Designing a minibinder against an acyl-CoA thioester hydrolase

A tyrosine stands out at this site, where an open strand edge runs alongside a helical surface. It offers both an aromatic ring to lean against and a hydroxyl for hydrogen bonding. The target is an acyl-CoA thioester hydrolase from Pseudonocardiaceae, and the binder is a 65-residue miniprotein. All structures and outcomes here are computed predictions, and none has been checked by experiment.

Target sequence: MTDRRAIAEMPLRVRYHECDGQGVVFNAHYLAYVDMAAFEVEKALFGSHRDFLATGLDLVVAESNLRYHAPCRFDDELVVSAFLTHLGSTSLIFDHEIRRGALLTTEARVRYVFVDQKTFRPRQPPDEVRDRYLPFLPTPEHA

Starting binder: MKLQTYEVQLSALVENRGGIFARISVVFVVEADADDEEEIERKAAEANEQAKRTLEEAKEYIRRR

Here is the predicted structure of the unmutated complex.
């Protein structure tokens, strides 16, 4: 098993409005945490979400899988990690871990499709954009 | 006591803002004593209800993405 390095690790503190009446994070709200971590990746690679969009591309979700191991609660301090696990001709996959300290509370896997920002049709990213992601693909170990 | 891990999964297709149908899956990971049928049934039912609610809310989120 190869240790992977996150493109981004986003600390956050669970806010009151993200929780139900018993202080437990709404399960669907983890999609927002994952989305924020994906913006942190764009910040790390391109400087900002705005700079990513200036390339003429956008990303749209094609698959999202969330795995819930344990709930998070109001005022918990979490870290959301983003790992690049796949880069195809028009798609990419991020894996996310959401941790409270050492505890893995939630995992997510999200497949995105690169699209043309104006037409929303799938579009292969130019090499300049693609090259920003390449250093974070897992390095294969010698077999 | 034989603690085992059980998974409850629901999935749906949702059209996103780009007109592409996205697949959303939610998986709830549950531990229960494999020898305690009442515990298994109770926790599975709870996880299934959580999965249904979560999936409906997730659909709304993805429609905007």
């Amino acid at each position: 098993m190869t240790d992977r390095r996150a493109i981004a690790e986003m600390p956050l503190r669970v806010r009151y409005h993200e929780c139900d009446g018993q202080g437990v994070v709404f399960n669907a709200h983890y999609l927002a945490y994952v989305d924020m971590a994906a913006f942190e990746v764009e910040k790390a690679l391109f400087g900002s979400h705005r700079d990513f969009l200036a390339t003429g591309l956008d990303l749209v979700v094609a698959e999202s899988n969330l795995r819930y191991h344990a709930p998070c609660r109001f005022d918990d301090e979490l870290v959301v990690s983003a790992f690049l696990t796949h880069l195809g001709s028009t798609s990419l996959i991020f894996d996310h871990e959401i941790r409270r300290g050492a505890l893995l509370t939630t995992e997510a896997r999200v497949r995105y499709v690169f699209v043309d920002q104006k037409t929303f049709r799938p579009r292969q990213p130019p090499d300049e954009v693609r090259d920003r992601y390449l250093p974070f693909l897992p390095t294969p170990e010698h077999a | 006591m034989k603690l085992q891990t059980y998974e409850v999964q629901l999935s749906a297709l949702v059209e996103n803002r780009g007109g592409i149908f996205a697949r959303i899956s939610v998986v709830f990971v549950v531990e229960a004593d494999a020898d305690d049928e009442e515990e298994i049934e109770r926790k599975a039912a709870e996880a299934n209800e959580q999965a249904k609610r979560t999936l409906e809310e997730a659909k709304e989120y993805i429609r905007r993405r």

The tyrosine is the target's Tyr68. The binder's second strand pairs with the target's backbone from Ala62 to Tyr68, while its helix lies across the target's Asn27, Leu31 and Asp35. Every edit is in the binder, and each mutant is compared with the parent, the best design so far. Edits carry forward only when a mutant becomes the parent.

What does Gly18Pro/Arg23Asn do? Gly18, in a loop, grazes target Phe120, and Arg23 makes backbone hydrogen bonds to target Ala62 and Ser64. Result: predicted affinity holds about level. Asn23 keeps the strand pairing, which needs only backbone atoms. Pro18 finds no lasting contact, and binder Arg17 loses its bonds to target Asp58 and Leu59, apparently at little net cost.

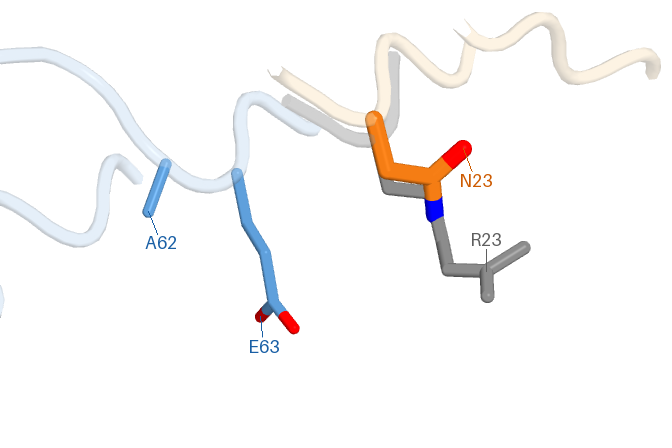
Arg23Asn near target Ala62 and Glu63, with the old side chain in gray, the new one in orange and target residues in blue. Dashes in these pictures mark polar contacts in a single prediction; only those that persist from model to model count as bonds in the text.

How does Ser25Tyr/Thr54Trp fare? Ser25 pairs with target Ser64 and Leu66 and touches Asn65; Thr54, on the helix, hydrogen-bonds to target Asn27 and meets Tyr68. Result: the mutant ranks far worse and cannot be placed reliably on the target. Large rings replace small side chains already in contact, so crowding at either position is plausible.

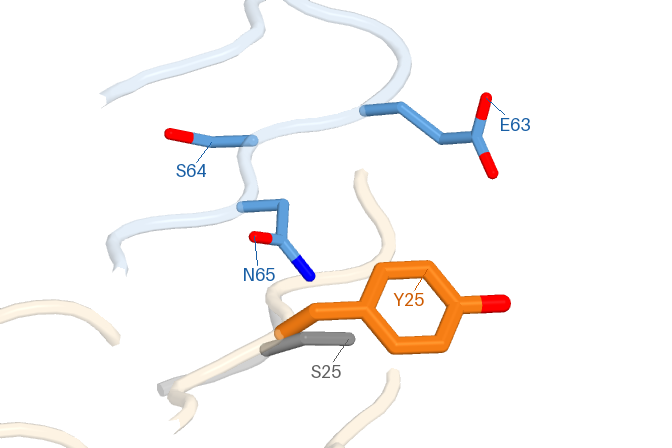
Ser25Tyr, overlaid on the parent's pose, with target Glu63, Ser64 and Asn65.

What about Ile20Leu/Tyr61Asn? Ile20, on the second strand, brushes target Val60 and Val115. The helix residue Tyr61 covers target Leu31 and Ala32 and hydrogen-bonds to Asp35. Result: predicted affinity falls. Asn61 keeps Leu31 and the hydrogen bond but gives up Ala32, and Leu20 has no steady partner. Reduced nonpolar coverage may be the cost, although the helix gains contacts elsewhere.

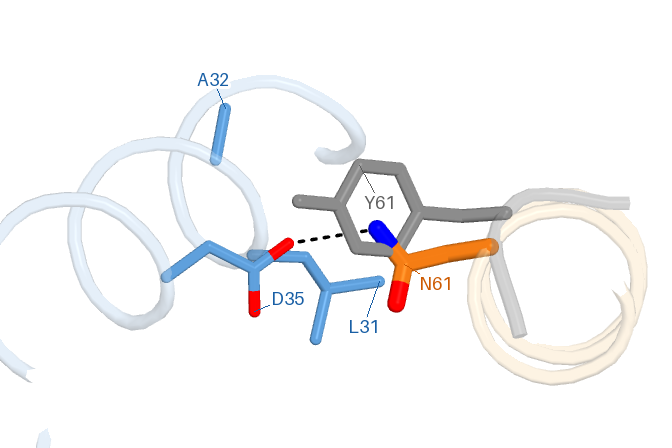
Tyr61Asn beside target Leu31, Ala32 and Asp35.

Where does Val29Ile/Tyr61Phe rank? Val29 pairs with the backbone of target Tyr68 and touches that residue and His69, while Tyr61 offers its hydroxyl to target Asp35. Result: about even with the parent. Ile29 reproduces the valine's contacts, and Phe61 rests on target Leu31, Ala32 and Asp35. This suggests that the ring at 61 matters more than its hydroxyl.

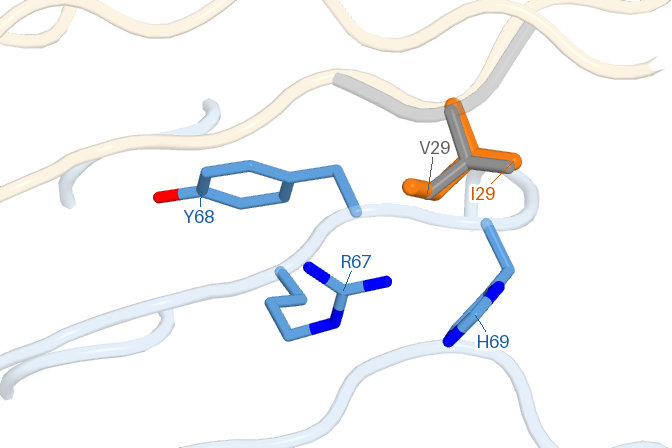
Val29Ile with target Arg67, Tyr68 and His69.

What follows from Ile20Phe/Ala58Asn? Ile20 only skims target Val60 and Val115, as the helix residue Ala58 does target Ala28 and Leu31. Result: predicted affinity rises, and this mutant becomes the parent. Phe20 reaches target Pro122, while Asn58 lies against target Leu31 and hydrogen-bonds to Tyr68. Binder Glu57, Ile62 and Arg65 gain contacts with target Ala28, Val61 and Phe39, respectively. Both edits seem to fill underused space, and the credit cannot be divided.

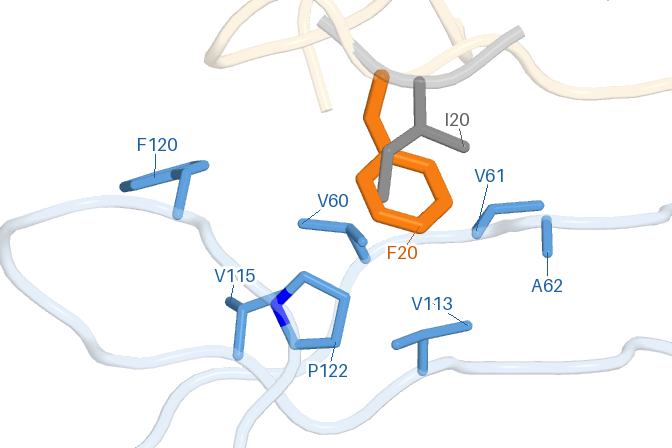
Ile20Phe among target Val60, Val61, Ala62, Val113, Val115, Phe120 and Pro122.

How does this parent respond to Glu7Phe/Arg23Gln? Glu7, on the first strand, forms a salt bridge with target Arg67, and Arg23 now forms one with target Glu63. Result: predicted affinity falls steeply, and no dependable bound arrangement emerges. Removing both charge pairs together may be responsible, but their separate worth is unresolved.

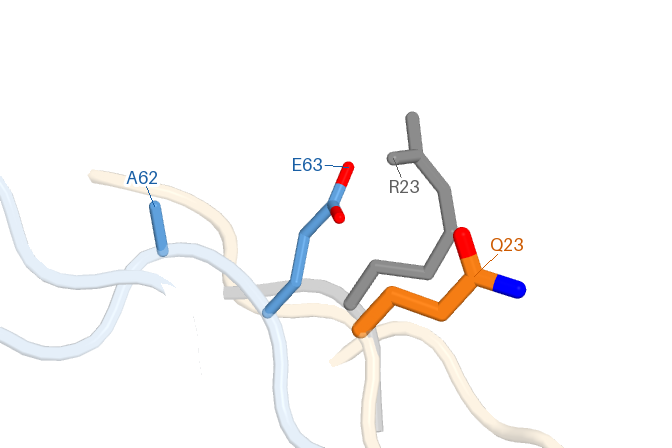
Arg23Gln, overlaid on the parent's pose, near target Ala62 and Glu63.

What happens with Phe20Leu/Val26Met? Phe20 touches target Pro122, and Val26, in the paired strand, sits against target Tyr68. Result: a much worse ranking. Leu20 merely grazes target Val60, while Met26 adds a contact with target Leu66. The leucine may lack the ring's reach, or methionine may suit the strand less well than a branched valine.

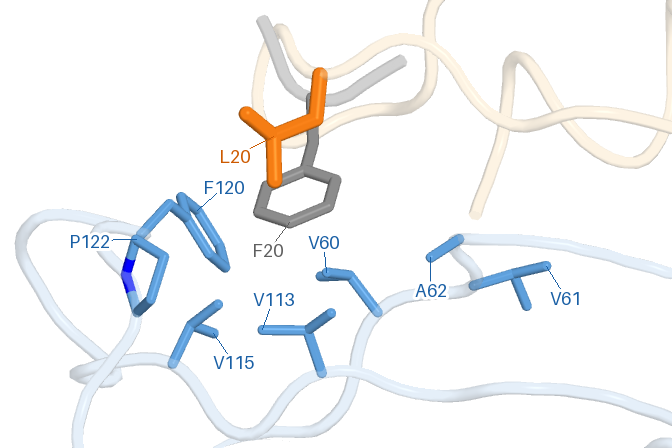
Phe20Leu among target Val60, Val61, Ala62, Val113, Val115, Phe120 and Pro122.

And Ala22Leu/Phe28Val? Both lie in the second strand, Ala22 against target Val61 and Ala62, Phe28 against target Asn27 and Tyr68. Result: predicted affinity falls sharply. Leu22 retains only Val61, and Val28 hardly reaches Tyr68. Binder Asn16 and Arg17 also lose their polar bonds to the target. Probably one side chain is too big for its space, the other too small, or both.

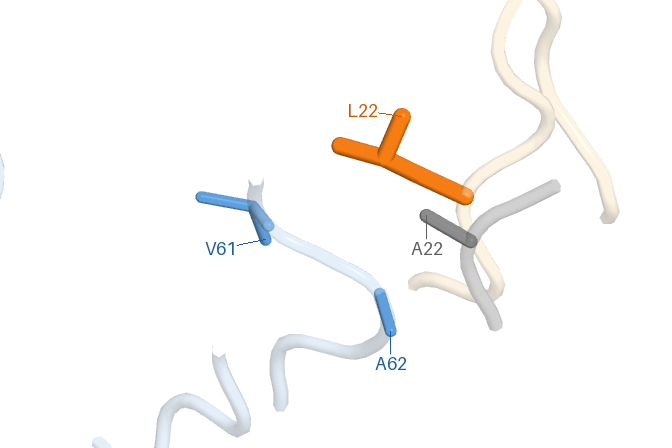
Ala22Leu next to target Val61 and Ala62.

What is the effect of Phe20Ser/Asn58Ala? Phe20 meets target Pro122, and Asn58 engages target Leu31 and Tyr68. Result: the mutant ranks worse. Ser20 makes no stable contact, Ala58 cannot hydrogen-bond through its side chain, and binder Tyr61 lets go of target Asp35. This supports the value of the Phe20 and Asn58 pair, again without separating them.

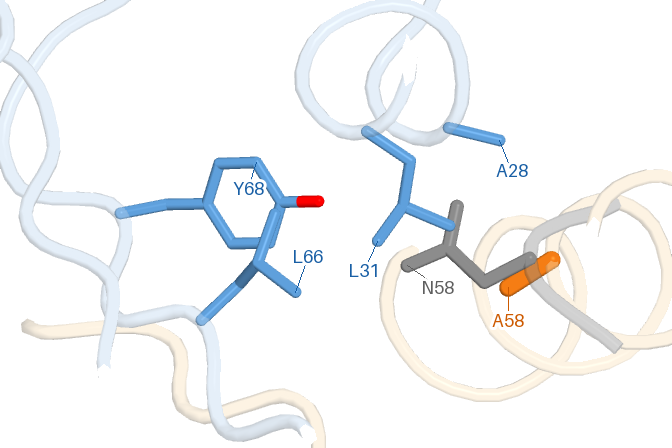
Asn58Ala with target Ala28, Leu31, Leu66 and Tyr68.

How does Phe21Tyr/Tyr61Ser compare? The strand residue Phe21 is only marginally in contact with target Ala62, whereas Tyr61 spans target Leu31, Ala32 and Asp35. Result: it ranks far worse, with its position on the target uncertain. Serine would uncover the helical surface, which fits the earlier asparagine and phenylalanine mutants, though Tyr21 may contribute.

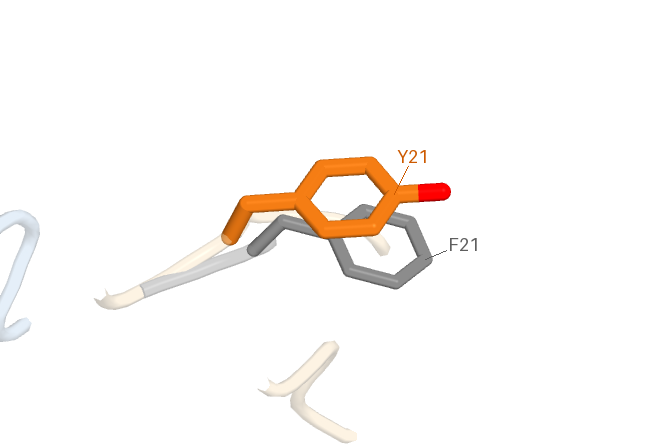
Phe21Tyr, overlaid on the parent's pose, with no target residue near enough to draw.

What comes of Asn16Phe/Phe28Val? Asn16, in the first strand, hydrogen-bonds to the backbone of target Val61, and Phe28 contacts target Asn27 and Tyr68. Result: predicted affinity falls. Phe16 trades the hydrogen bond for contact with target Val60, and Val28 only brushes its partners. Both mutants carrying Val28 lose ground, which hints that the ring there is useful.

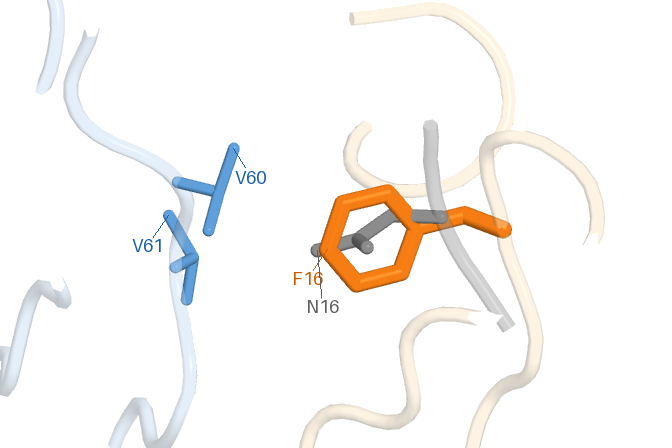
Asn16Phe beside target Val60 and Val61.

What does Asn16Gln/Ile24Asp bring? Asn16 bonds to target Val61, and Ile24, within the paired strand, rests on target Ser64. Result: a large fall in predicted affinity, with no trustworthy model of the complex. Aspartate forms strands poorly and is costly to bury, making it the likelier cause, although the longer Gln16 could also miss its bond.

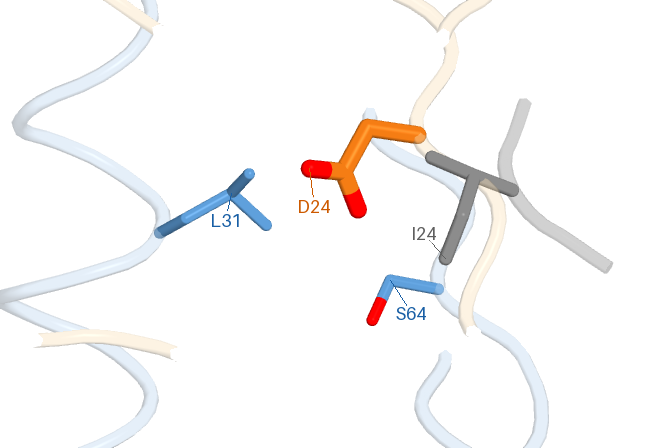
Ile24Asp near target Leu31 and Ser64.

Where does Ala22Phe/Arg53Lys land? Ala22 fits against target Val61 and Ala62; Arg53, on the helix, has no regular target partner. Result: far below the parent in rank. Lys53 likewise stays clear. Phe22, like leucine before it, loses Ala62, and the polar bonds of binder Asn16 and Arg17 vanish again. The repetition suggests that position 22 has little spare room.

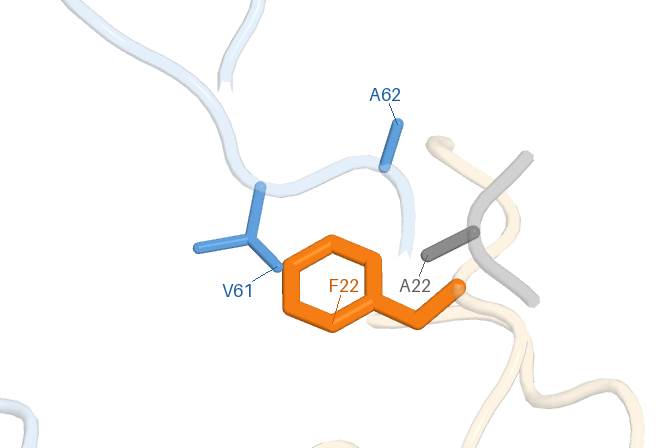
Ala22Phe against target Val61 and Ala62.

What about Arg17Phe/Val29Ile? The loop residue Arg17 forms a salt bridge with target Asp58, hydrogen-bonds to the backbone of Leu59 and touches Phe120. Val29 adjoins target Tyr68 and His69. Result: predicted affinity is essentially unchanged. Phe17 keeps only Phe120, and Ile29 again behaves like valine. The arginine's polar bonds seem dispensable, perhaps because water competes for them.

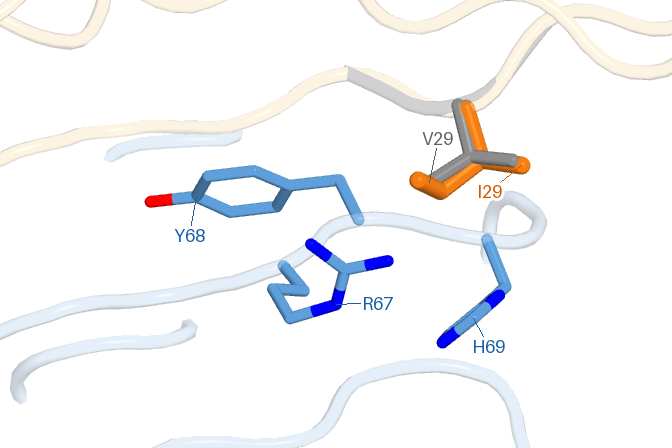
Val29Ile alongside target Arg67, Tyr68 and His69.

How does Gly18Tyr/Arg65His turn out? Gly18 lightly touches target Phe120. Arg65, the binder's last residue, makes a salt bridge to target Asp35, contacts Phe39 and bonds to the backbone of Leu59. Result: the ranking scarcely moves. Tyr18 settles against Phe120, but His65 disengages, and binder Asn16 and Arg17 lose their polar bonds. Either the new ring compensates or those bonds add little.

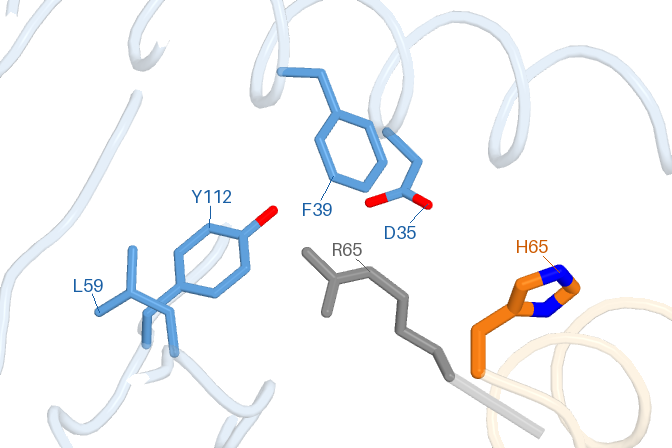
Arg65His with target Asp35, Phe39, Leu59 and Tyr112.

What happens with Arg23Phe/Phe28Tyr? Arg23 pairs its charge with target Glu63, and Phe28 leans on target Asn27 and Tyr68. Result: predicted affinity falls a long way. Phe23 keeps the backbone pairing but lays a nonpolar ring against the acidic Glu63. Tyr28 gains a hydrogen bond to Asn27, while binder Asn58 loses its own to Tyr68. Either the chemical mismatch or the added hydroxyl could be responsible.

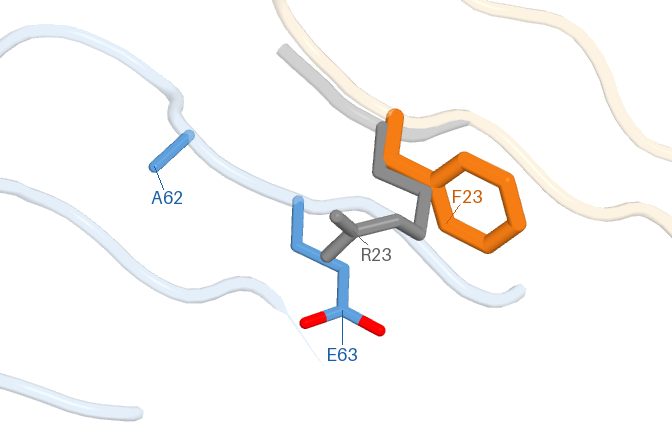
Arg23Phe near target Ala62 and Glu63.

And Arg17Tyr/Arg23Gln? These arginines form salt bridges with target Asp58 and Glu63, respectively. Result: the mutant ranks much worse. Tyr17 retains only target Phe120, and Gln23 only its backbone pairing. Since a ring at 17 was tolerated before, suspicion falls on Gln23 or on the combined loss of positive charge. The contacts do not settle it.

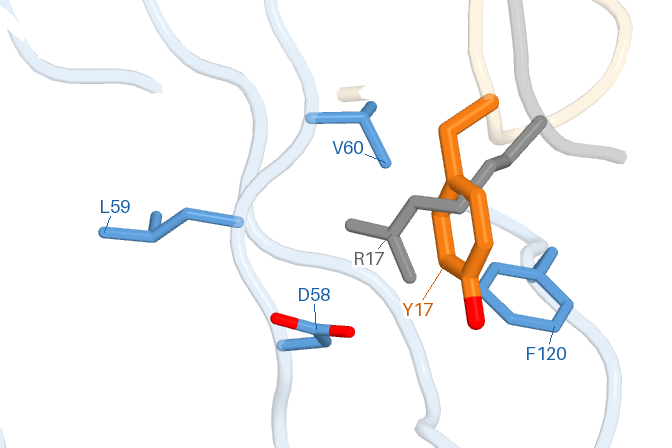
Arg17Tyr with target Asp58, Leu59, Val60 and Phe120.

What does Arg23Lys/Ile24Val do? Arg23 bonds to the backbone of target Ala62 and Ser64 and to the charge of Glu63, and Ile24 contacts target Ser64. Result: it ranks better and takes over as the parent. Lys23 preserves the pairing without the salt bridge, Val24 only skims Ser64, and binder Asn16 and Arg17 both gain contact with target Val60. Slimmer side chains may let this end sit closer, though the contacts explain the gain only partly.

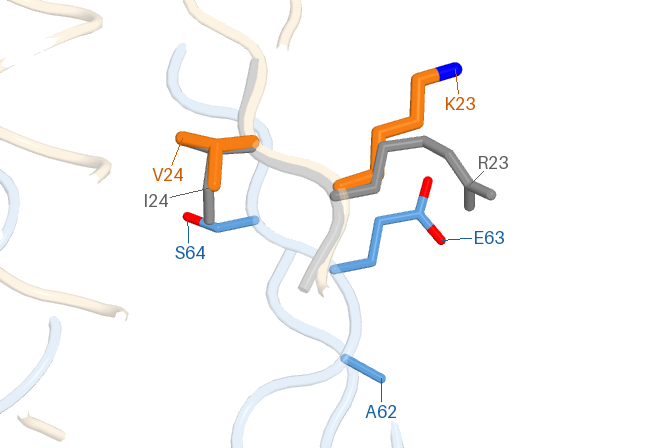
Arg23Lys/Ile24Val beside target Ala62, Glu63 and Ser64.

How does Val27Trp/Arg65Phe fare? Val27 pairs with target Leu66 and Tyr68 and touches Arg67, while Arg65 engages target Asp35, Phe39 and Leu59. Result: predicted affinity falls markedly. Trp27 keeps the valine's contacts, but Phe65 finds none that last, and binder Val29 no longer leans on target Tyr68. Because His65 also disengaged without a net penalty, the bulk of Trp27 is the likelier cause.

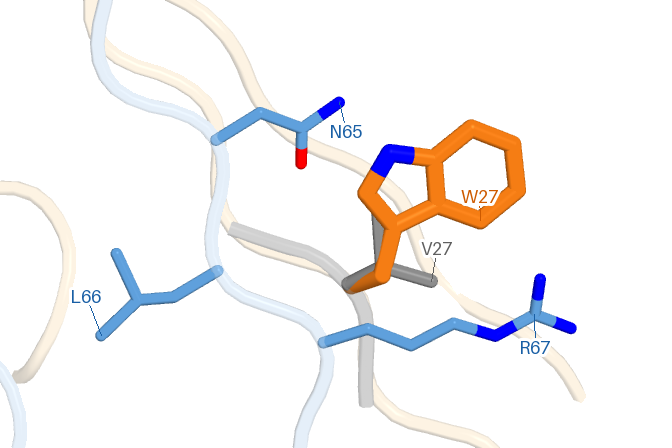
Val27Trp with target Asn65, Leu66 and Arg67.

The best design overall carries Ile20Phe/Arg23Lys/Ile24Val/Ala58Asn. It ranks far better than the start, and its interface is predicted with confidence, with Phe20 now resting on target Val60 and Val113.

Final binder: MKLQTYEVQLSALVENRGGFFAKVSVVFVVEADADDEEEIERKAAEANEQAKRTLEENKEYIRRR

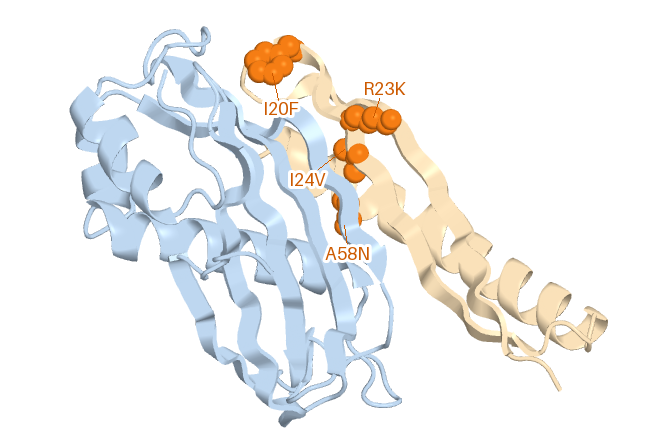
The whole final complex, with the target in pale blue, the binder in pale orange and side chains that differ from the start as orange spheres.

What, then, does this target want? The predictions favor a strand whose positions 23, 25, 27 and 29 pair with the target's edge from Ala62 to Tyr68. Modest side chains suit that strand: alanine at 22, serine at 25, valine at 24, 26 and 27, and valine or isoleucine at 29. Lysine at 23 accompanies the best ranking, although a salt bridge there is not required. Around target Tyr68, the favored binder residues are Phe28 for nonpolar contact, Thr54 bonding to nearby Asn27, and Asn58 bonding to the tyrosine itself. Aromatic rings are favored at 20, over the target's nonpolar patch near Val60, and at 61, over its Leu31 and Ala32. Binder Glu7 stays paired with target Arg67, while positions 17, 18 and 65 appear more forgiving.

The predictions argue against bulk at 22, 25, 27 and 54, aspartate at 24, glutamine or phenylalanine at 23, and smaller side chains at 20, 28 and 61. Because every mutant carries paired edits, each of these preferences remains an inference.